The target is an ATP-binding protein from Actinomycetes.

Target sequence: MTQPGLDITFVTEDLYTLRASVAAHAAEFGLADPGLSRLLVVATELATNAIRHGGGSGRLRLWRADGAVYCEVSDEGTGIADPGNAGTQRVPLSEQGGRGLWVVRQFTDAFDISGGPSGAVVTVKIFI

Starting binder sequence: DIIFAFMKNPKGRKVFKEMFKALDDFLDKLDDLFDKGELNRDSLMKAFAKLQKKWDRLMKKLQ

Predicted structure:
């Protein structure tokens, strides 16, 4: 039986509560260290990216499926001006502006990022 | 549930504040390594190991 877990919207002032909620839910899903510690780093980087580049707010979802914990962060900012990827450089991997997402990629077992005119969605997976 | 207990307990809230401070210090260290051209997988994992040790010590205060 799959439980939906955590699904919240957040702003900068919610970062403490977001981190605590992620830790508690991930632990209830059975994610232990180092995975739990990695997830807290990942969730922090994704949340601060959403706040910084997404108009000051974001949405975080956390769920368990298929022996893994998934974390998805989406921003509620303005859309991407250039769909040919020039305007989507807000999250370039391994580059100056994308250092946080480079870290996210190092700590997760799968990493997906998508974007469109209405914002970006980053989904990660950590095996239990 | 455990979130409710920690959020309502002054000792638990203090431990979480210290853990999250350590997380912020870790991220600052990564910025410093990046600025020096020294951020790579090895230096990342070394810094993370120090964070993990600090979190292990802090979590023992909740036992």
């Amino acid at each position: 039986m799959t439980q939906p877990g955590l699904d919240i919207t957040f702003v900068t002032e919610d970062l403490y509560t977001l981190r605590a909620s992620v830790a508690a839910h991930a632990a209830e899903f059975g994610l232990a260290d180092p995975g739990l510690s990695r997830l807290l780093v990942v969730a922090t980087e994704l949340a601060t990216n959403a706040i910084r580049h997404g108009g000051g707010s974001g949405r975080l979802r956390l769920w368990r499926a298929d022996g893994a914990v998934y974390c998805e962060v989406s921003d509620e900012g303005t859309g991407i001006a250039d769909p040919g990827n020039a305007g989507t450089q807000r999250v370039p991997l391994s580059e100056q502006g994308g250092r946080g997402l480079w870290v996210v990629r190092q700590f997760t077992d799968a990493f997906d990022i998508s974007g469109g005119p209405s914002g970006a969605v980053v989904t990660v997976k950590i095996f239990i | 549930d455990i979130i409710f207990a920690f959020m309502k307990n002054p000792k638990g809230r203090k431990v979480f504040k210290e853990m999250f401070k350590a997380l912020d210090d870790f991220l600052d260290k990564l910025d410093d390594l990046f600025d020096k051209g020294e951020l790579n997988r090895d230096s990342l994992m070394k810094a993370f190991a120090k964070l993990q040790k600090k979190w292990d010590r802090l979590m023992k205060k909740l036992q």

All structures and outcomes here are computed predictions, and none is measured at the bench.

## Mutant 1: M7R/L23F/F48M

With M7R/L23F/F48M, binding is expected to decrease relative to the parent sequence, here the starting design. In binder helix 1, R7 loses methionine's contact with target Y16. In helix 2, F23 keeps target V41 but trades R19 for S37 and L40. In helix 3, M48 retains the target S37, R38 and F107 contacts without an aromatic ring. Any of the three could be responsible.

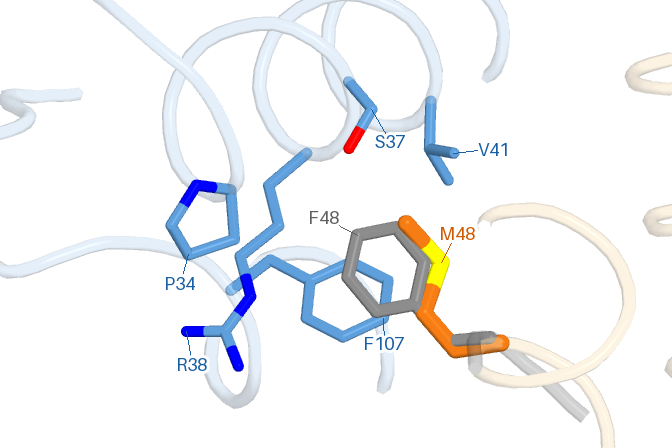
F48M beside target S37, R38 and F107, with the old side chain gray, the new one orange and target residues blue. Throughout, dashed lines are the polar contacts of just the one model drawn; the discussion ignores those that don't recur across predictions.

## Mutant 2: M7V/L30Y/Q52T

Against the parent sequence, M7V/L30Y/Q52T is predicted to make a poorer binder. V7 also loses target Y16, and the shorter T52 gives up a hydrogen bond to target S37. Y30, in helix 2, adds target R99 to its V103 contact, while binder L39 loses R99 and L27 loses target E45. The bulky ring may displace its neighbours.

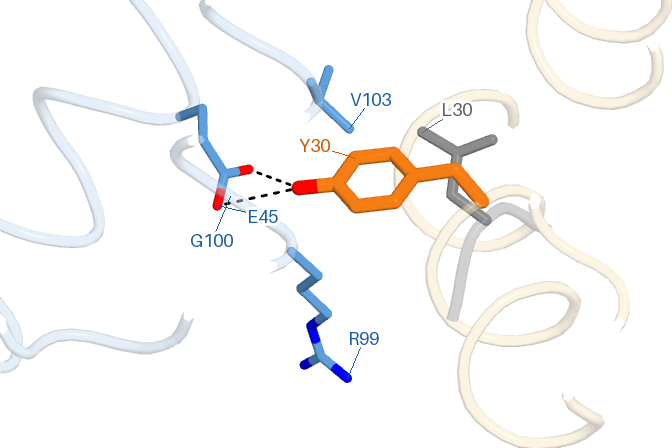
L30Y with target E45, R99 and V103.

## Mutant 3: L23E/L30M/F34L

The prediction for L23E/L30M/F34L is poorer binding. E23 forms a salt bridge with target R19 and a hydrogen bond to T44, but also puts a charge against hydrophobic V41. Stripping water from that carboxylate may cost more than the new bonds return. M30 shifts from target V103 to R99, and L34 still rests on R99.

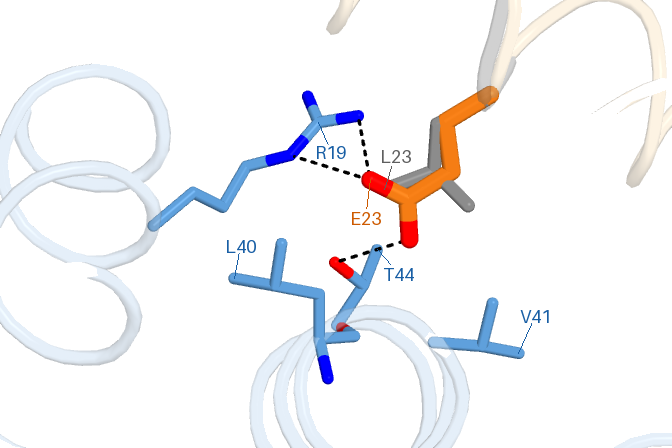
L23E among target R19, L40, V41 and T44.

## Mutant 4: D25K/K29R

After D25K/K29R, binding is expected to stay about level. Neither of these helix 2 positions holds a steady contact with the target before or after, which probably explains why even a charge reversal matters so little. The parent sequence is kept.

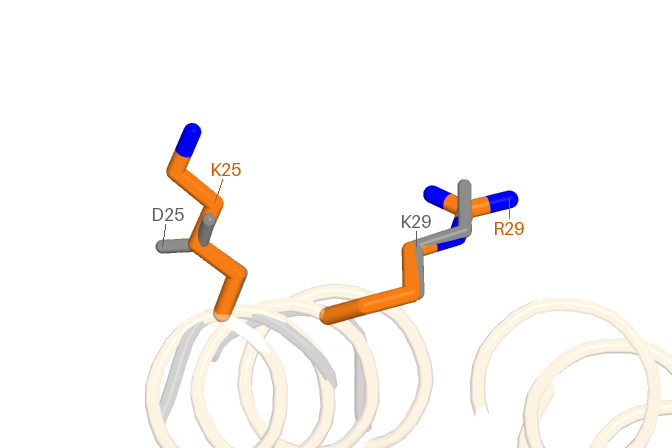
D25K and K29R, with no target residue near enough to show.

## Mutant 5: F20Y/L30R/L39I

F20Y/L30R/L39I is predicted to bind less well than the parent sequence. In helix 2, Y20 hydrogen-bonds to the backbone of target Y16 and A20 but no longer packs against A20. R30 keeps target V103 and pairs with E45, which binder L27 stops touching. In the loop, I39 keeps target W102 and exchanges R99 for R90. Again, new polar bonds may not repay the disturbed hydrophobic packing.

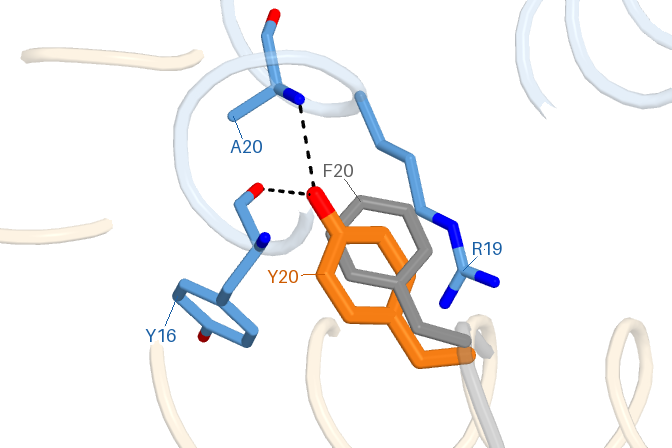
F20Y against target Y16, R19 and A20.

## Mutant 6: F48Y/L51I/W55Y

For F48Y/L51I/W55Y, all in helix 3, the computed result is weaker binding. Y48 keeps its packing and adds hydrogen bonds to target S37 and the P34 backbone. I51 loses a marginal contact with target V41, and Y55 covers target S37 and L40 as tryptophan does. These contacts do not explain the decline.

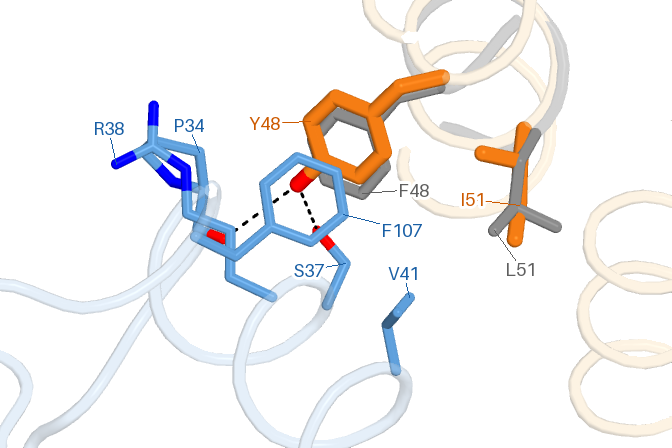
F48Y and L51I near target P34, S37, R38, V41 and F107.

## Mutant 7: F20K/F34T

With F20K/F34T, binding is expected to fall sharply. F20 lies across target Y16, R19 and A20, whereas K20 only grazes R19, whose charge it shares. T34 likewise barely reaches target R99. The binder also loses the D24 salt bridge to target R19 and the L23 contact with target V41. Both rings probably help seat helix 2 by lying against arginine side chains.

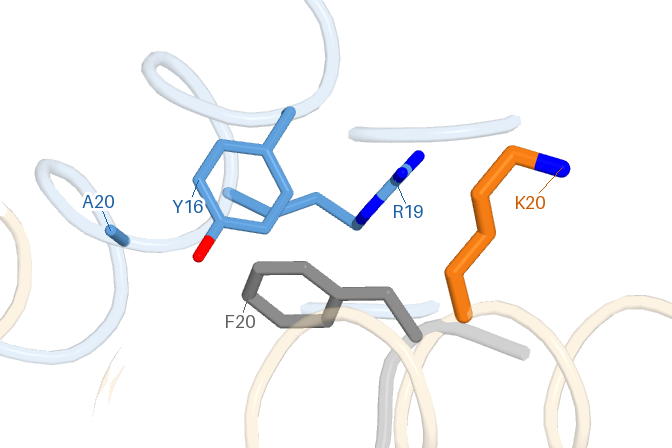
F20K with target Y16, R19 and A20.

## Mutant 8: I3P/F6M/F16M

I3P/F6M/F16M is predicted to make a better binder. In helix 2, flexible M16 settles against target Y16 and A20, where phenylalanine only brushes Y16, and binder F34 gains target V91. In helix 1, P3 gives up isoleucine's contacts with target S21 and A24, and position 6 has no steady partner either way. The added packing is a plausible cause, though no change is tested alone. This mutant becomes the parent sequence.

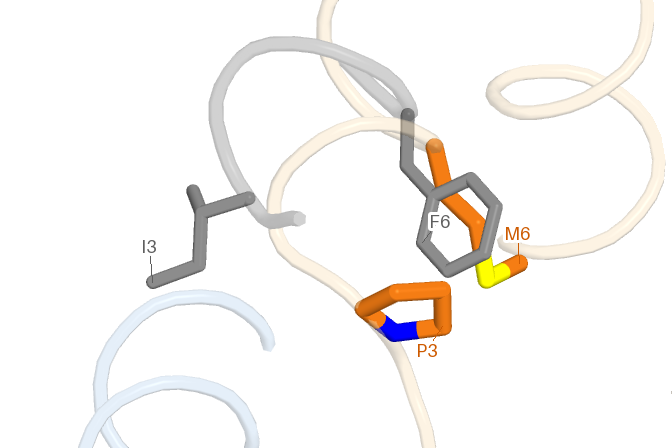
I3P and F6M, with the old binder overlaid on the new pose and no target residue near enough to show.

## Mutant 9: L23F/F34I/D35K

The forecast for L23F/F34I/D35K is much poorer binding. F23 adds target T44 to leucine's R19, L40 and V41 contacts, but may crowd the site. I34 keeps target R99 while losing V91 and P92, suggesting that it lacks the ring's reach. Position 35, also in helix 2, makes no lasting target contact with either charge.

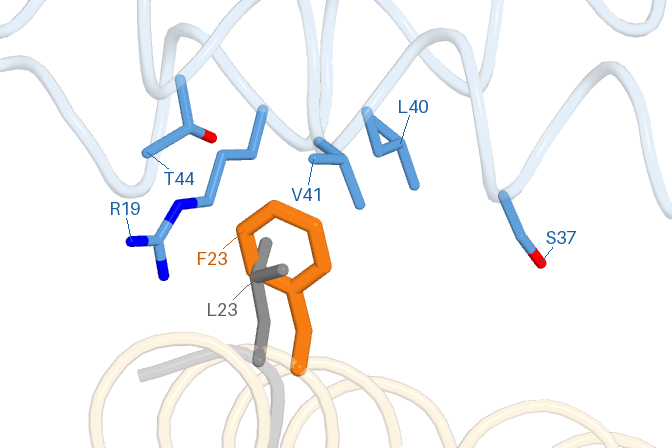
L23F among target R19, L40, V41 and T44.

## Mutant 10: Q52S/W55V

With Q52S/W55V, binding is expected to increase. S52 hydrogen-bonds to target D33, which glutamine only skims. V55 leaves target S37 and L40 for D33 and L36. Binder P3 and M6 also pick up target A24, and P3 reaches H25. Smaller side chains on helix 3 may let the whole binder settle differently. Both changes join the parent sequence.

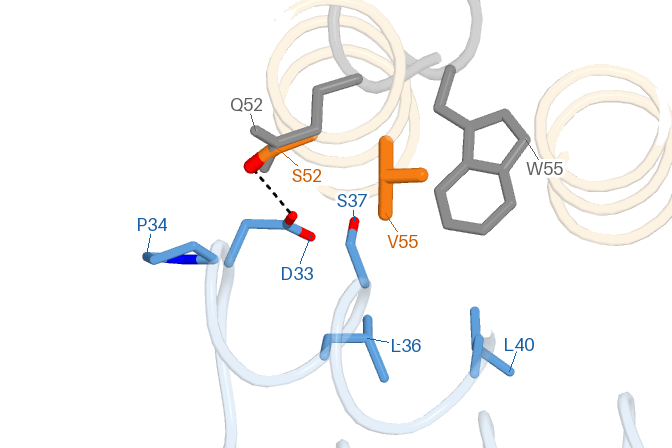
Q52S and W55V beside target D33, L36, S37 and L40.

## Mutant 11: I2M/F48H/S52N

I2M/F48H/S52N is predicted to leave binding essentially unchanged. H48 keeps a ring against target R38 and F107, loses P34 and hydrogen-bonds to S37. N52 moves its hydrogen bond from target D33 to S37 and packs against P34. Position 2 remains without a steady partner. Gains and losses appear to balance, and the parent sequence stays.

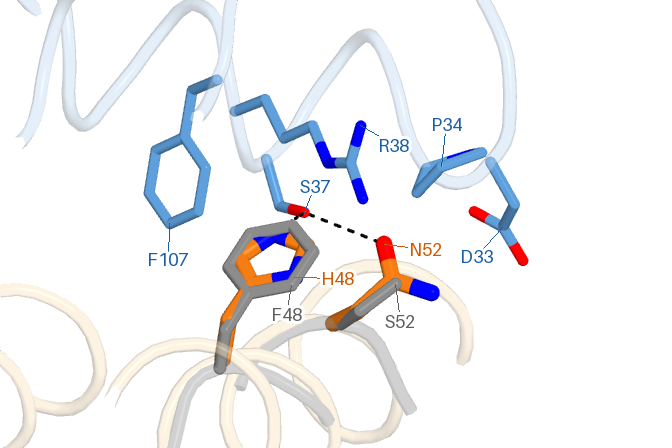
F48H and S52N with target D33, S37, R38 and F107.

## Mutant 12: F26M/L27H/D31Q

For F26M/L27H/D31Q, all in helix 2, the predicted result is a large loss of binding. M26 still meets target V41 and F107, but without a ring. H27 replaces faint contacts with target R19, T44 and E45 with a hydrogen bond to R99. Q31 reduces the salt bridge with target R99 to a neutral hydrogen bond. Losing the charge pair and the aromatic packing could both contribute.

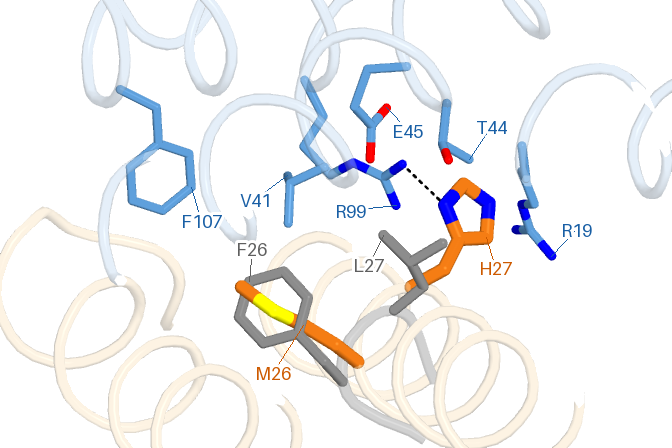
F26M and L27H near target V41, T44, R99 and F107.

## Mutant 13: L23K/L39A

With L23K/L39A, binding is expected to drop steeply. The complex cannot be modelled with confidence, so the new contacts are unknown. In the parent sequence, L23 sits against target R19, L40 and V41, and L39 against target R99 and W102. Lysine would bring a positive charge to a largely hydrophobic patch beside an arginine, and alanine would remove most of the loop side chain.

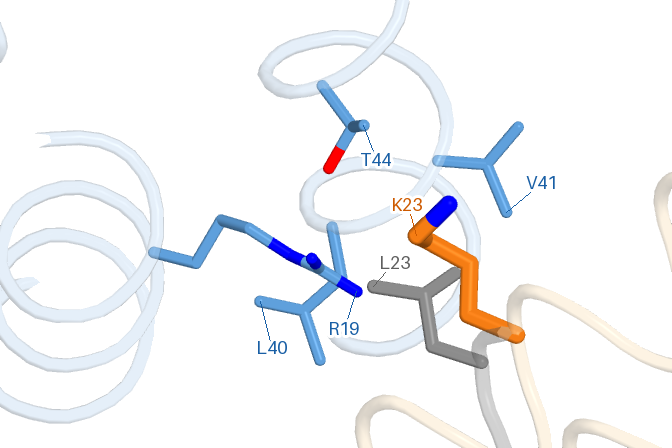
L23K with target R19, L40, V41 and T44.

## Mutant 14: I2R/G12W/L30V

I2R/G12W/L30V is predicted to bind better than the parent sequence. Two positions without steady contacts find partners: R2 forms a salt bridge with target E28, and W12, in helix 2, lies across target A20, A23 and A24. Those small alanines probably leave room for a broad ring. Binder M7 gains target S21 and A24, while V30 retains only light contact with target R99 and V103. All three changes carry forward, with their separate contributions unknown.

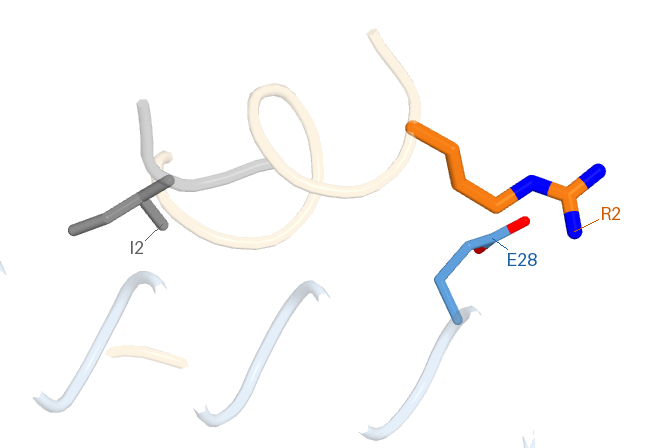
I2R and target E28, with the old binder overlaid on the new pose.

## Mutant 15: L23A/D24F/L51Q

The prediction for L23A/D24F/L51Q is far weaker binding. A23 no longer reaches target R19, L40 or V41. F24 packs against target R19 but cannot replace aspartate's salt bridge, and Q51 loses target S37. Removing neighbouring hydrophobic and charged contacts together probably loosens the middle of helix 2.

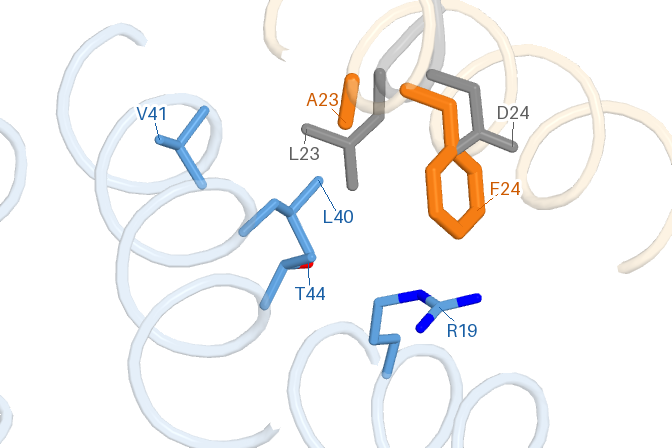
L23A and D24F beside target R19, L40 and V41.

## Mutant 16: R13L/L39A

After R13L/L39A, binding is expected to remain about the same, so neither change is kept. Position 13, in helix 2, only grazes target Y16 either way. A39 loses target R99 and W102, but binder F34 picks up W102 and binder D35 replaces D31 as the salt-bridge partner of R99. This apparent compensation points to L23K as the main problem in mutant 13, although the parent sequences differ.

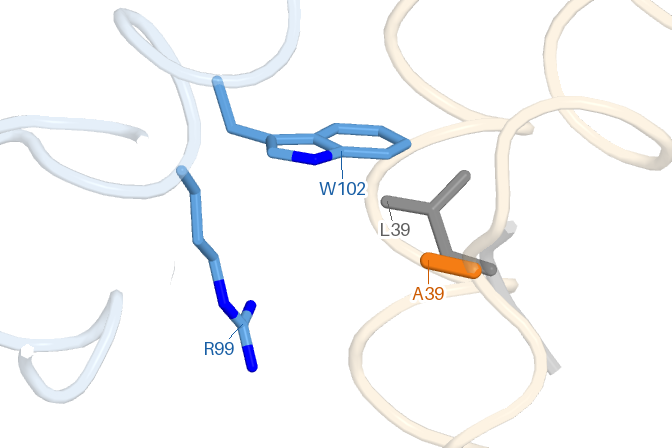
L39A with target R99 and W102.

## Mutant 17: W12F/L23A/R41L

W12F/L23A/R41L is predicted to make a poorer binder. The smaller F12 keeps only A24 of the three target alanines, and A23 keeps only target L40. In helix 3, L41 cannot form arginine's hydrogen bond to target Q106. Each change removes contacts, so all may share the cost.

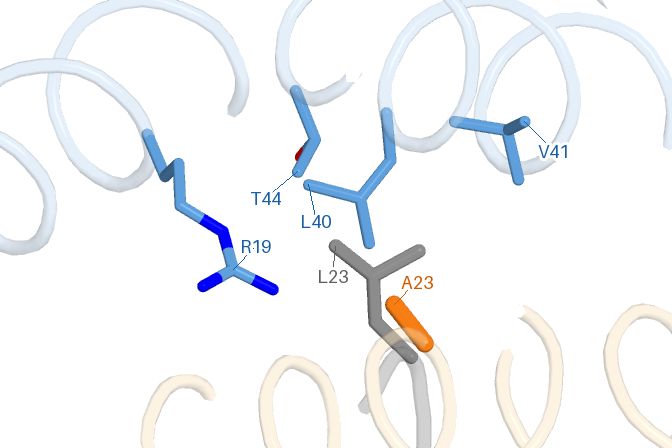
L23A among target R19, L40, V41 and T44.

## What the target wants

The best design is mutant 14, carrying I2R/I3P/F6M/G12W/F16M/L30V/Q52S/W55V. It is predicted to bind far better than the starting design, with a confidently modelled interface.

Final binder sequence: DRPFAMMKNPKWRKVMKEMFKALDDFLDKVDDLFDKGELNRDSLMKAFAKLSKKVDRLMKKLQ

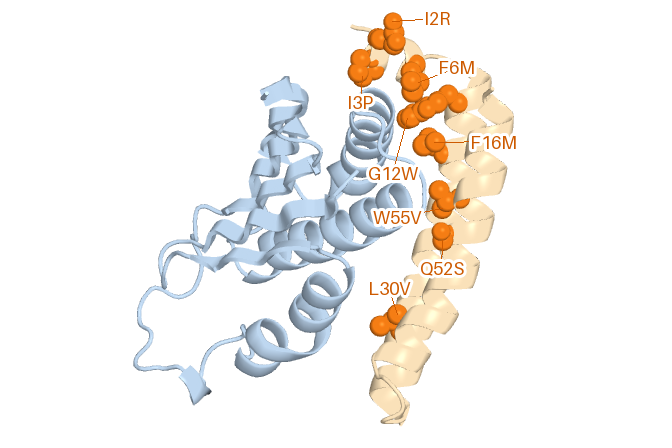
The final complex, with the target pale blue, the binder pale orange and side chains that differ from the start as orange spheres.

The predictions favor a hydrophobic core on binder helix 2: F20 against target Y16, R19 and A20, L23 against R19, L40 and V41, F26 against V41 and F107, and F34 against R99. Every mutant replacing one of these fares worse, though always alongside other changes. Position 23 seems to need a medium-sized aliphatic side chain, as larger, smaller and charged substitutes all accompany declines. Acidic binder residues should pair with the target's arginines, D24 with R19 and D31, or perhaps D35, with R99.

On helix 3, the predictions favor keeping L44, M45 and F48 around target F107, and binder R41 bonded to target Q106. Histidine appears tolerable at 48. At the edges, they favor small residues at binder 52 and 55 near target D33, tryptophan at 12 and methionine at 7 over the target's alanine patch, and arginine at 2 opposite target E28. Binder positions 13, 25, 29 and 39 appear more forgiving.

The changes to avoid are charges at binder 20 or 23, side chains longer than leucine at 30, and trading hydrophobic packing in the core for extra polar bonds.